**Supplementary Note: Stepwise redesign of an 89-residue minibinder against a bacterial DUF2750 domain-containing protein**

The target was a DUF2750 domain-containing protein from Bacteria, a family named for a domain of unknown function; the sequence used may be one domain of the full protein.

Target sequence: MKARHNLNALEDRVRPIADLCLQCFDEEMSTAAAQAERFFSEVIAHGSVWSIQDGEGFPTSTNLDGETAMPFWSLESRAQKVIDNVIAYNSFRTRRIELSEFLDRWLSGLKRDGLAVGINWSGKRAIGYDMTPENVRTRIEISR

The site combined three surfaces. The first was helical, between Leu7 and Glu28, with nonpolar residues (Leu7, Leu10, Val14, Ile17, Cys21) interspersed with charged ones such as Arg13. The second was a strand, Phe58 to Asn63, leading to Leu64 and an acidic pair, Asp65 and Glu67. The third was formed by Arg125 and Ile127, near the C-terminus. The binder was a minibinder of three helices followed by a short C-terminal strand.

Starting binder sequence: PIEEEIDENLDWLPELYDRSPNGELTEEDLEKYDSLKELAKMVKEELKEARKENDEEDVSVLKEVLKVLKFAIRRLKKRGRRRIHTRRF

The two are predicted to dock like this:
């Protein structure tokens, strides 16, 4: 019935770690949300989406759950920062995609290939939100 | 039970903050990722039961545990990224 009484013995160990994790978690989530919001507003305002490519094609990344995403940025400068600061991406160059081309061709191709859209990945680990191509399409269409 | 599993992970979790984000995951890291996901599910169920019983002390501890586990899972999940070239659309 009350097997959980032993949980109280953990409180003094958990609280300091939870406080540290909460600070890091809030900062990381706030950054990712802000970057996702900026992605949509900037893409609509500029009419373009930025990718990166090399001679072989466009990069993707797969997480531990087996989910694969291809990253895109709302500004060339955001993409260039990732190229400059993330070793895995150092060999890529930015590429501009017209918003109409992104909507008409790229999102459909990503869906066909089972890829998510990486949204304004940033930082030394190139992290951020990933969204389905259909959710990205809907979000852009509603905001236009 | 769940207390011992939580306690064991409290010893390991601070190390997560000190690891290089660019390093490759070890086999141990992959095993811990799966274990953390399972533990988080168990903690969520215990939290639901504690809320039904209005056990504020257990609710407080379990919420803090769950936050720690979710953070660890998220950091490990992101370290599994790799590059795959795709042609064109």
């Amino acid at each position: 019935m009350k097997a959980r009484h032993n949980l109280n013995a953990l409180e003094d160990r958990v609280r300091p770690i939870a406080d540290l994790c909460l600070q890091c978690f809030d900062e990381e989530m706030s950054t990712a949300a802000a970057q996702a919001e900026r992605f949509f507003s900037e893409v609509i305002a500029h009419g373009s989406v930025w990718s990166i490519q090399d001679g072989e094609g466009f990069p993707t990344s797969t997480n531990l759950d087996g989910e694969t995403a291809m990253p895109f940025w709302s500004l060339e400068s955001r993409a260039q920062k990732v190229i400059d600061n993330v070793i895995a991406y150092n060999s890529f160059r930015t590429r501009r995609i017209e918003l109409s081309e992104f909507l008409d061709r790229w999102l459909s191709g990503l869906k066909r290939d089972g890829l998510a859209v990486g949204i304004n990945w940033s930082g030394k680990r190139a992290i951020g939100y990933d969204m389905t191509p259909e959710n990205v399409r809907t979000r852009i269409e509603i905001s236009r | 039970p769940i207390e011992e599993e939580i306690d064991e992970n409290l010893d390991w979790l601070p190390e997560l903050y000190d690891r290089s984000p660019n390093g490759e995951l070890t086999e141990e890291d992959l095993e811990k990722y799966d274990s953390l996901k399972e533990l988080a599910k168990m903690v969520k169920e215990e939290l639901k039961e504690a809320r039904k019983e209005n056990d504020e002390e257990d609710v407080s501890v379990l919420k803090e545990v769950l936050k720690v586990l979710k953070f660890a899972i998220r950091r490990l999940k992101k370290r599994g990224r790799r590059r795959i070239h795709t042609r064109r659309f």

In the starting design, helices 1 and 3 lay against the target's helical surface, helix 2 reached Leu64 and Asp65, and the C-terminal segment ran beside the target strand. Structures and binding effects alike were computed, not measured: each swap was judged from a modelled complex and how favorable its interface appeared. Every step was compared with the parent, meaning the best design up to that point.

1. The thing to know about Asp18Glu + Arg87Val is that it was predicted to strengthen the interaction with the target. Residue 18, on helix 1, had no steady target contact before or after. Arg87, on the C-terminal strand, had only grazed the target's Gly57 and Phe58, whereas Val87 formed a backbone-to-backbone hydrogen bond with Phe58 and rested against Thr60. Binder Pro21, Leu25 and Leu30 lost their contacts with the target's Arg125 and Leu64. A compact nonpolar side chain may have suited this strand edge better than a charged one, although the two swaps were not separated. Both were carried forward.

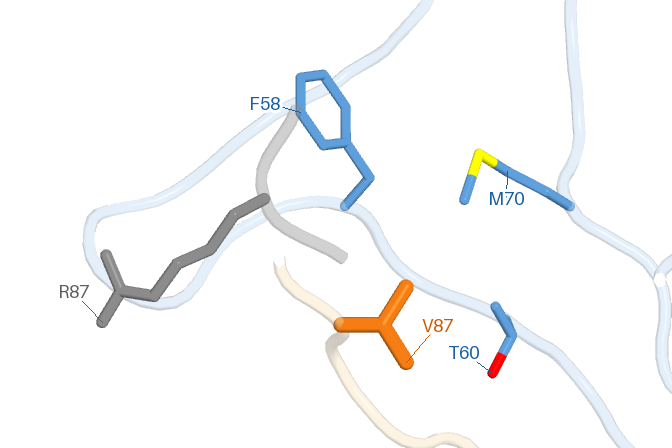
Close-up of Arg87Val near target Phe58, Thr60 and Met70, with the old side chain in gray, the new one in orange, the target's residues in blue, and the old binder laid onto the new pose. In every panel, a dashed line is a polar contact in that particular model; some don't hold up in repeat predictions, and the text doesn't count them.

2. The Leu30Tyr + Arg79Gln substitution was predicted to be neutral with respect to affinity for the target. On helix 2, Leu30 had made only slight contact with the target's Leu64, and Tyr30 settled against it more fully. On helix 3, Arg79 had hovered near Glu28 and Arg125; Gln79 made a hydrogen bond to Arg125 through its own backbone. Elsewhere, binder Glu57 lost its salt bridge with the target's Arg4. The small gains and the loss may have offset one another. The parent was unchanged.

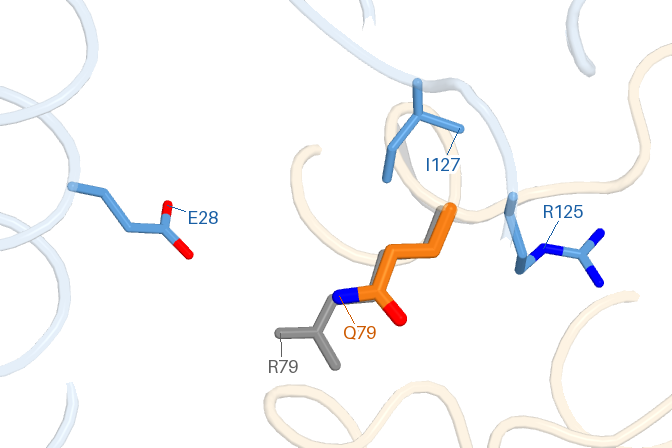
Close-up of Arg79Gln near target Glu28, Arg125 and Ile127.

3. In the Asp11Leu + Leu30Phe variant, the interaction with the target was predicted to be weakened. Asp11, on helix 1, had formed a salt bridge with the target's Arg13, and Leu11 made no steady contact. Phe30, on helix 2, gained contact with Leu64. Binder Leu10 also lost its hold on Arg13, Glu57 its salt bridge with Arg4, and Val61 its contact with Glu11. A nonpolar side chain is a poor partner for a charged arginine, which may account for part of the loss, but the swaps were made together. Neither was kept.

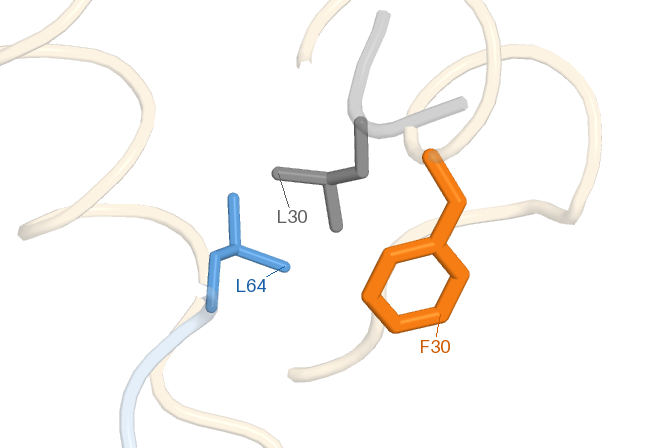
Close-up of Leu30Phe near target Leu64, with the old binder laid onto the new pose.

4. The Tyr33Phe + Lys37Tyr variant probably binds much less strongly, according to the prediction. Both residues sat on helix 2, facing the target's Leu64 and Asp65. Tyr33 had lain against both and hydrogen-bonded to Asp65, while Lys37 had formed a salt bridge with Asp65. The model no longer placed the variant reliably, so its new contacts could not be read. Losing a positive charge opposite Asp65 may have contributed, though this step could not separate the two swaps. The parent stood.

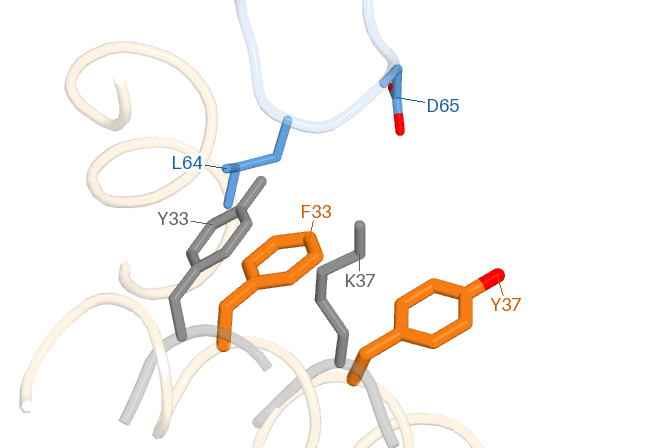
Close-up of Tyr33Phe and Lys37Tyr near target Leu64 and Asp65.

5. The thing to know about Glu3Asp + Tyr33Thr is that it was predicted to weaken the interaction with the target severely. Glu3, at the start of helix 1, had made only marginal contact with the target's Leu10. Tyr33 again began with its contacts to Leu64 and Asp65, including the hydrogen bond. The variant's placement was too uncertain to show what replaced them. Threonine has no aromatic ring to cover Leu64, a plausible reason for the drop, although Glu3Asp was present too. Neither swap was retained.

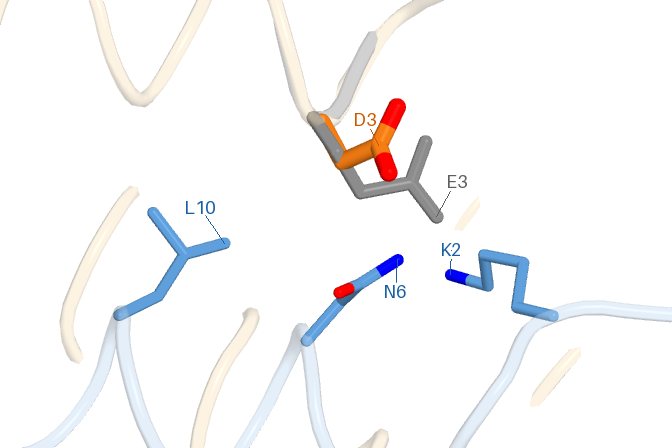
Close-up of Glu3Asp near target Lys2, Asn6 and Leu10, with the variant laid onto the earlier design's pose.

6. The Tyr33Phe + His85Ser substitution was predicted to enhance affinity for the target. Phe33 kept its contacts with the target's Leu64 and Asp65 but gave up the hydrogen bond to Asp65. On the C-terminal strand, Ser85 preserved the backbone-to-backbone hydrogen bond with Thr60, while a further bond from the binder's backbone to Thr60 was lost. Nearby, binder Arg82 gained a hydrogen bond to Ser61 and contact with Ile127, and Glu64 reached Val14. The ring at position 33 seemed to matter more than its hydroxyl. Both swaps entered the new parent, with credit undivided.

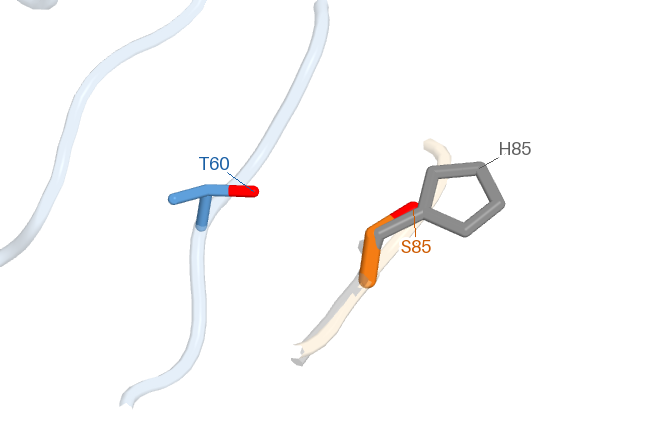
Close-up of His85Ser near target Thr60.

7. In the Arg81Pro + Thr86Val variant, the interaction with the target was predicted to be strengthened. Arg81, in the loop before the C-terminal strand, had skimmed the target's Thr62, Asn63 and Leu64; Pro81 rested squarely on Leu64. On the strand, Val86 kept Thr86's contacts with Glu56, Gly57 and Phe58 and added Phe92. Binder Gly80 and Ser85 gained backbone hydrogen bonds to Arg125 and Thr60, while Arg82 lost Ile127. Both swaps put a nonpolar side chain beside nonpolar target residues, which may explain the joint gain. Both were carried forward.

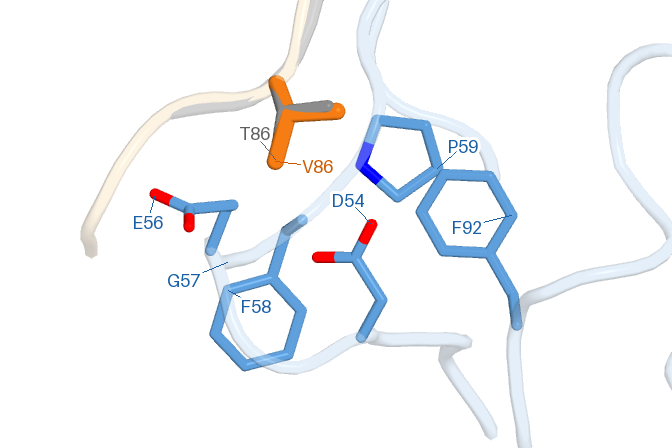
Close-up of Thr86Val near target Asp54, Glu56, Gly57, Phe58, Pro59 and Phe92.

8. The Lys77Met + Lys78Glu variant probably binds far less strongly, as modelled. At the end of helix 3, Lys77 had touched the target's Asn63 and Asp65 and formed salt bridges with Asp65 and Glu67; Met77 kept only the contact with Asp65. Lys78 had lain against Ile127, its side chain hydrogen-bonded to the backbone of Gly128. Glu78 instead came close to Glu28, a like charge, though its backbone bonded to Arg125. Replacing positive charge near acidic residues is the likeliest reason for the loss, but the shares of the two swaps are unknown. The parent was retained.

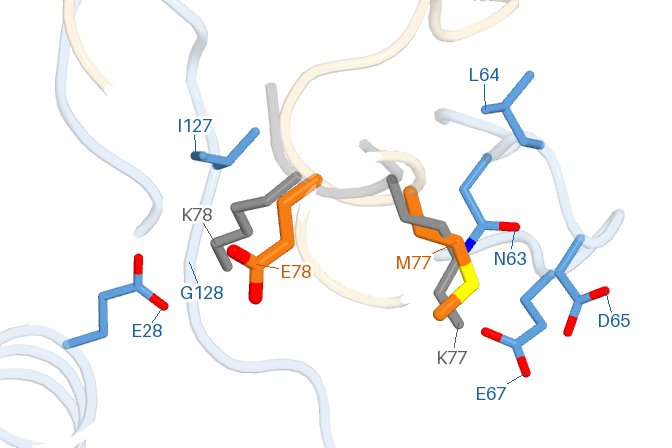
Close-up of Lys77Met and Lys78Glu near target Glu28, Asn63, Leu64, Asp65, Glu67, Ile127 and Gly128.

9. The thing to know about Pro14Ala + Arg79Leu is that it was predicted to strengthen the interaction with the target. Ala14, on helix 1, kept Pro14's contact with the target's Ile17. On helix 3, Leu79 kept the backbone hydrogen bond to Arg125 but removed the like charge that Arg79 had held near it. Several neighboring contacts were rearranged, with binder Glu64 gaining Ala18 and Arg74 losing Phe25. Relief of charge repulsion may have helped, though uncharged Gln79 had brought no gain in step 2, in other company. Both swaps joined the parent.

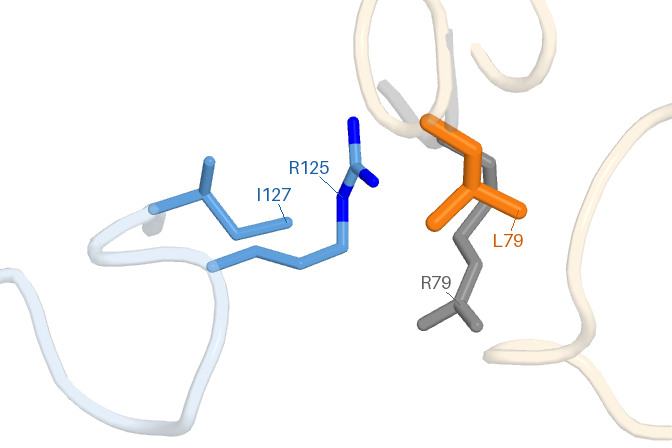
Close-up of Arg79Leu near target Arg125 and Ile127.

10. The Tyr17Ala substitution was predicted to enhance affinity for the target. Tyr17, on helix 1, had touched the target's Ile17 and Cys21, whereas Ala17 touched Leu20. Binder Arg74 regained Phe25 and Arg88 formed a salt bridge with Glu56, but Glu3 lost Leu10 and Phe71 lost Phe25 and Glu28. As the only swap in this step, it can be credited with the change. A small side chain may have been easier to accommodate among these residues, but the mixed contacts do not fully explain the gain. Ala17 was carried forward.

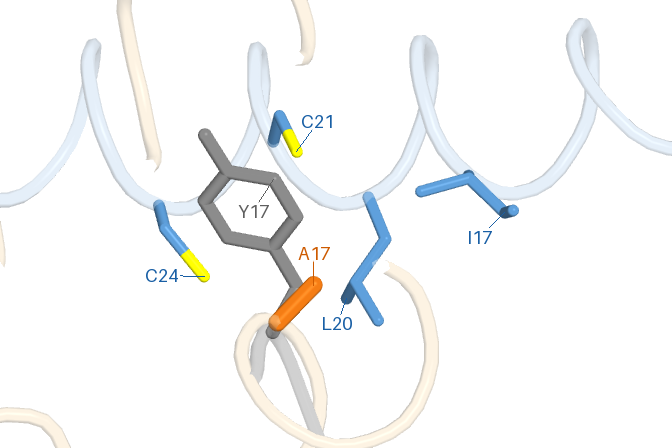
Close-up of Tyr17Ala near target Ile17, Leu20, Cys21 and Cys24.

11. In the Asp7Ala + Arg83Glu variant, the interaction with the target was predicted to be preserved. Asp7, on helix 1, had touched the target's Leu10 and formed a salt bridge with Arg13, and Ala7 met both only faintly. On the C-terminal strand, residue 83 kept its backbone-to-backbone hydrogen bond with Thr62 despite the reversed charge. That bond does not involve the side chain, which may be why the swap was tolerated. The parent stayed as it was.

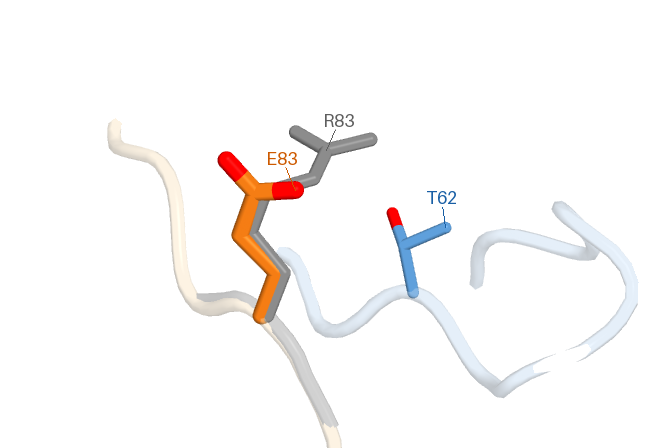
Close-up of Arg83Glu near target Thr62.

12. The Leu10Phe + Glu46Gln variant probably binds less strongly, by the same kind of prediction. On helix 1, Leu10 had nestled against the target's Arg13, Val14 and Ile17; Phe10 kept Arg13 and Ile17 but lost Val14. Glu46, on helix 2, had made only passing contact with His5, and Gln46 made none that lasted. Binder Asp7 lost Leu10 and Asp11 lost its salt bridge with Arg13, while Ser60 gained a hydrogen bond to Glu11. The larger ring may have fitted this surface less well than leucine. Neither swap was kept.

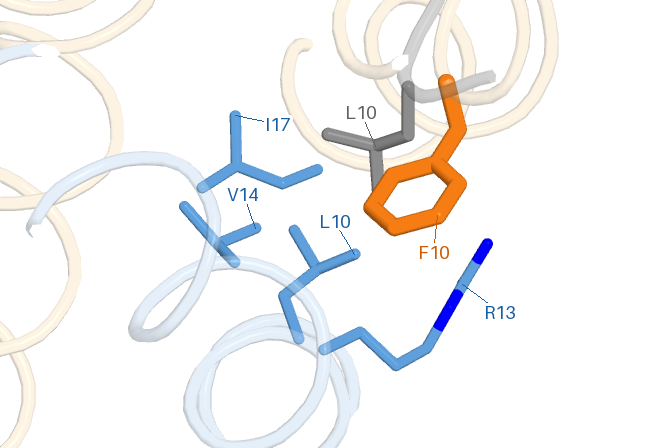
Close-up of Leu10Phe near target Leu10, Arg13, Val14 and Ile17.

13. The thing to know about Glu57Ala is that it was predicted to leave the interaction with the target alone. Glu57, on helix 3, had hydrogen-bonded to the target's Asn8; Ala57 made only faint contact there, and binder Val61 lost Leu7. Because the swap was made alone, it suggests that this polar contact contributed little. The parent was unchanged.

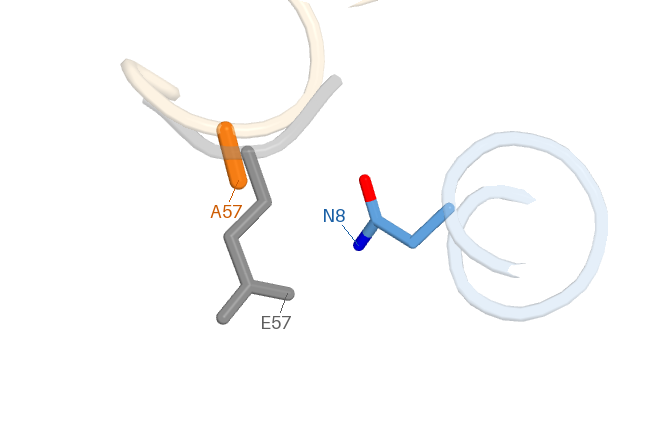
Close-up of Glu57Ala near target Asn8.

14. The Leu13Phe + Leu79Tyr substitution was predicted to be neutral with respect to affinity for the target. Residue 13, on helix 1, met the target's Ile17 only lightly in either form. On helix 3, Tyr79 kept Leu79's contact with Arg125 and added Ile127, while binder Leu10 lost Val14. The extra contact from a larger side chain may have been offset by that loss. Neither swap was carried forward.

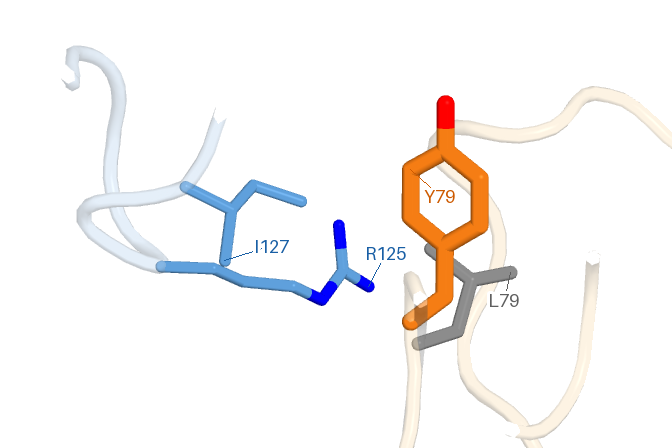
Close-up of Leu79Tyr near target Arg125 and Ile127.

15. In the Phe33Trp + Leu79Met variant, the interaction with the target was predicted to be preserved. Trp33 kept the contacts with the target's Leu64 and Asp65. Met79 exchanged side-chain contact with Arg125 for a backbone hydrogen bond, and binder Lys78 and Gly80 gained similar bonds to the same residue. Both swaps conserved character, aromatic at 33 and nonpolar at 79, in keeping with the small effect. The parent was retained.

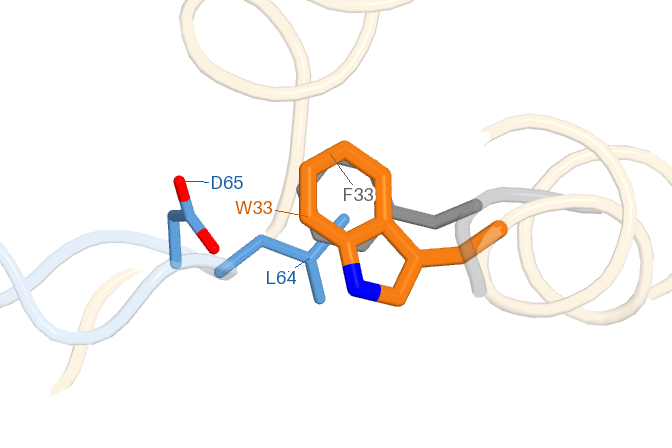
Close-up of Phe33Trp near target Leu64 and Asp65.

16. The Asp11Asn + Arg88Lys variant probably binds about as strongly, according to the model. Asn11, on helix 1, lost the salt bridge with the target's Arg13 but stayed loosely beside it. Near the C-terminus, Lys88 likewise gave up Arg88's salt bridge with Glu56 for slight contact. Both replacements remained polar, which may have kept the cost small. The parent stood.

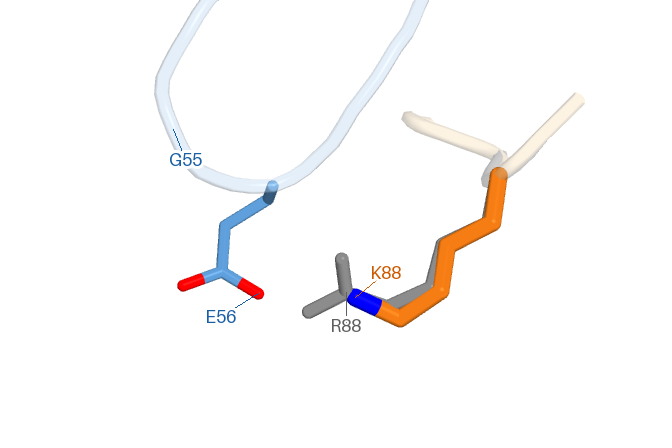
Close-up of Arg88Lys near target Gly55 and Glu56.

17. The thing to know about Phe33Tyr + Glu57Gln is that it was predicted to leave the interaction with the target alone. Tyr33 kept the contacts with the target's Leu64 and Asp65 and restored the hydrogen bond to Asp65. Gln57, on helix 3, lost the hydrogen bond to Asn8 and found no steady replacement. The restored bond brought no visible benefit, again suggesting that the ring mattered more than the hydroxyl. Neither swap was kept.

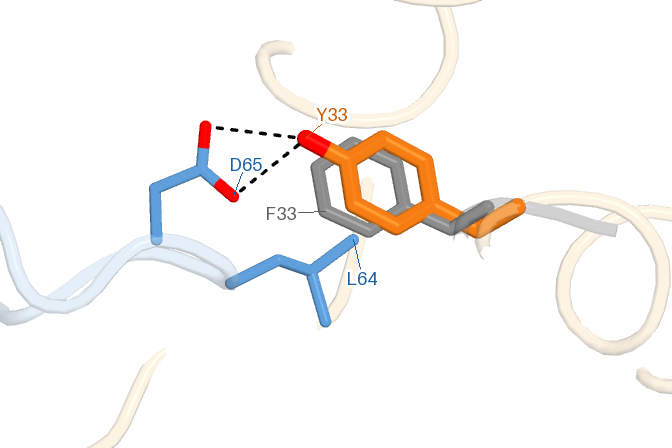
Close-up of Phe33Tyr near target Leu64 and Asp65.

The best design overall was therefore the one reached at step 10, predicted to bind far better than the starting design.

Final binder sequence: PIEEEIDENLDWLAELAERSPNGELTEEDLEKFDSLKELAKMVKEELKEARKENDEEDVSVLKEVLKVLKFAIRRLKKLGPRRISVVRF

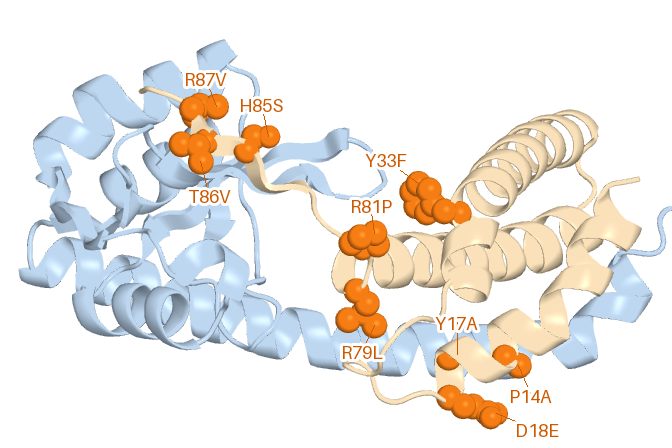
The whole final complex, with the target in pale blue, the binder in pale orange, and the side chains that differ from the start shown as orange spheres.

**What this target wants from a binder**

The predictions favored nonpolar contact along the target's helical surface, backbone pairing with its strand, and positive charge at its acidic corner. On helix 1, they favored leucine at position 10 over phenylalanine, and alanine at 17 over tyrosine; only the latter was tested alone. Alanine at 14 was also compatible with a gain. Position 11, beside Arg13, accepted aspartate or asparagine, while leucine there accompanied a loss. The polar contacts of Asp7 and Glu57 appeared dispensable.

On helix 2, position 33 called for an aromatic ring over Leu64: phenylalanine, tyrosine and tryptophan all served, while threonine appeared in a failed pair. Lysines at 37, 77 and 78 looked worth keeping near Asp65, Glu67 and the Ile127 region, although each was replaced only alongside another swap. At 79, leucine, methionine and tyrosine performed alike, and arginine offered no advantage beside Arg125.

Along the C-terminal segment, proline at 81 and valine at 86 and 87 accompanied gains, while backbone bonds to Phe58, Thr60 and Thr62 held the strand in place. Val61, Leu62, Val65, Val68, Phe71 and Phe89 also supplied nonpolar contact in the final model, but were never varied, so their importance is inferred from position alone. The main things to avoid, on these predictions, were negative charge near Glu28, loss of positive charge near Asp65 and Glu67, and a nonpolar side chain facing Arg13 from position 11.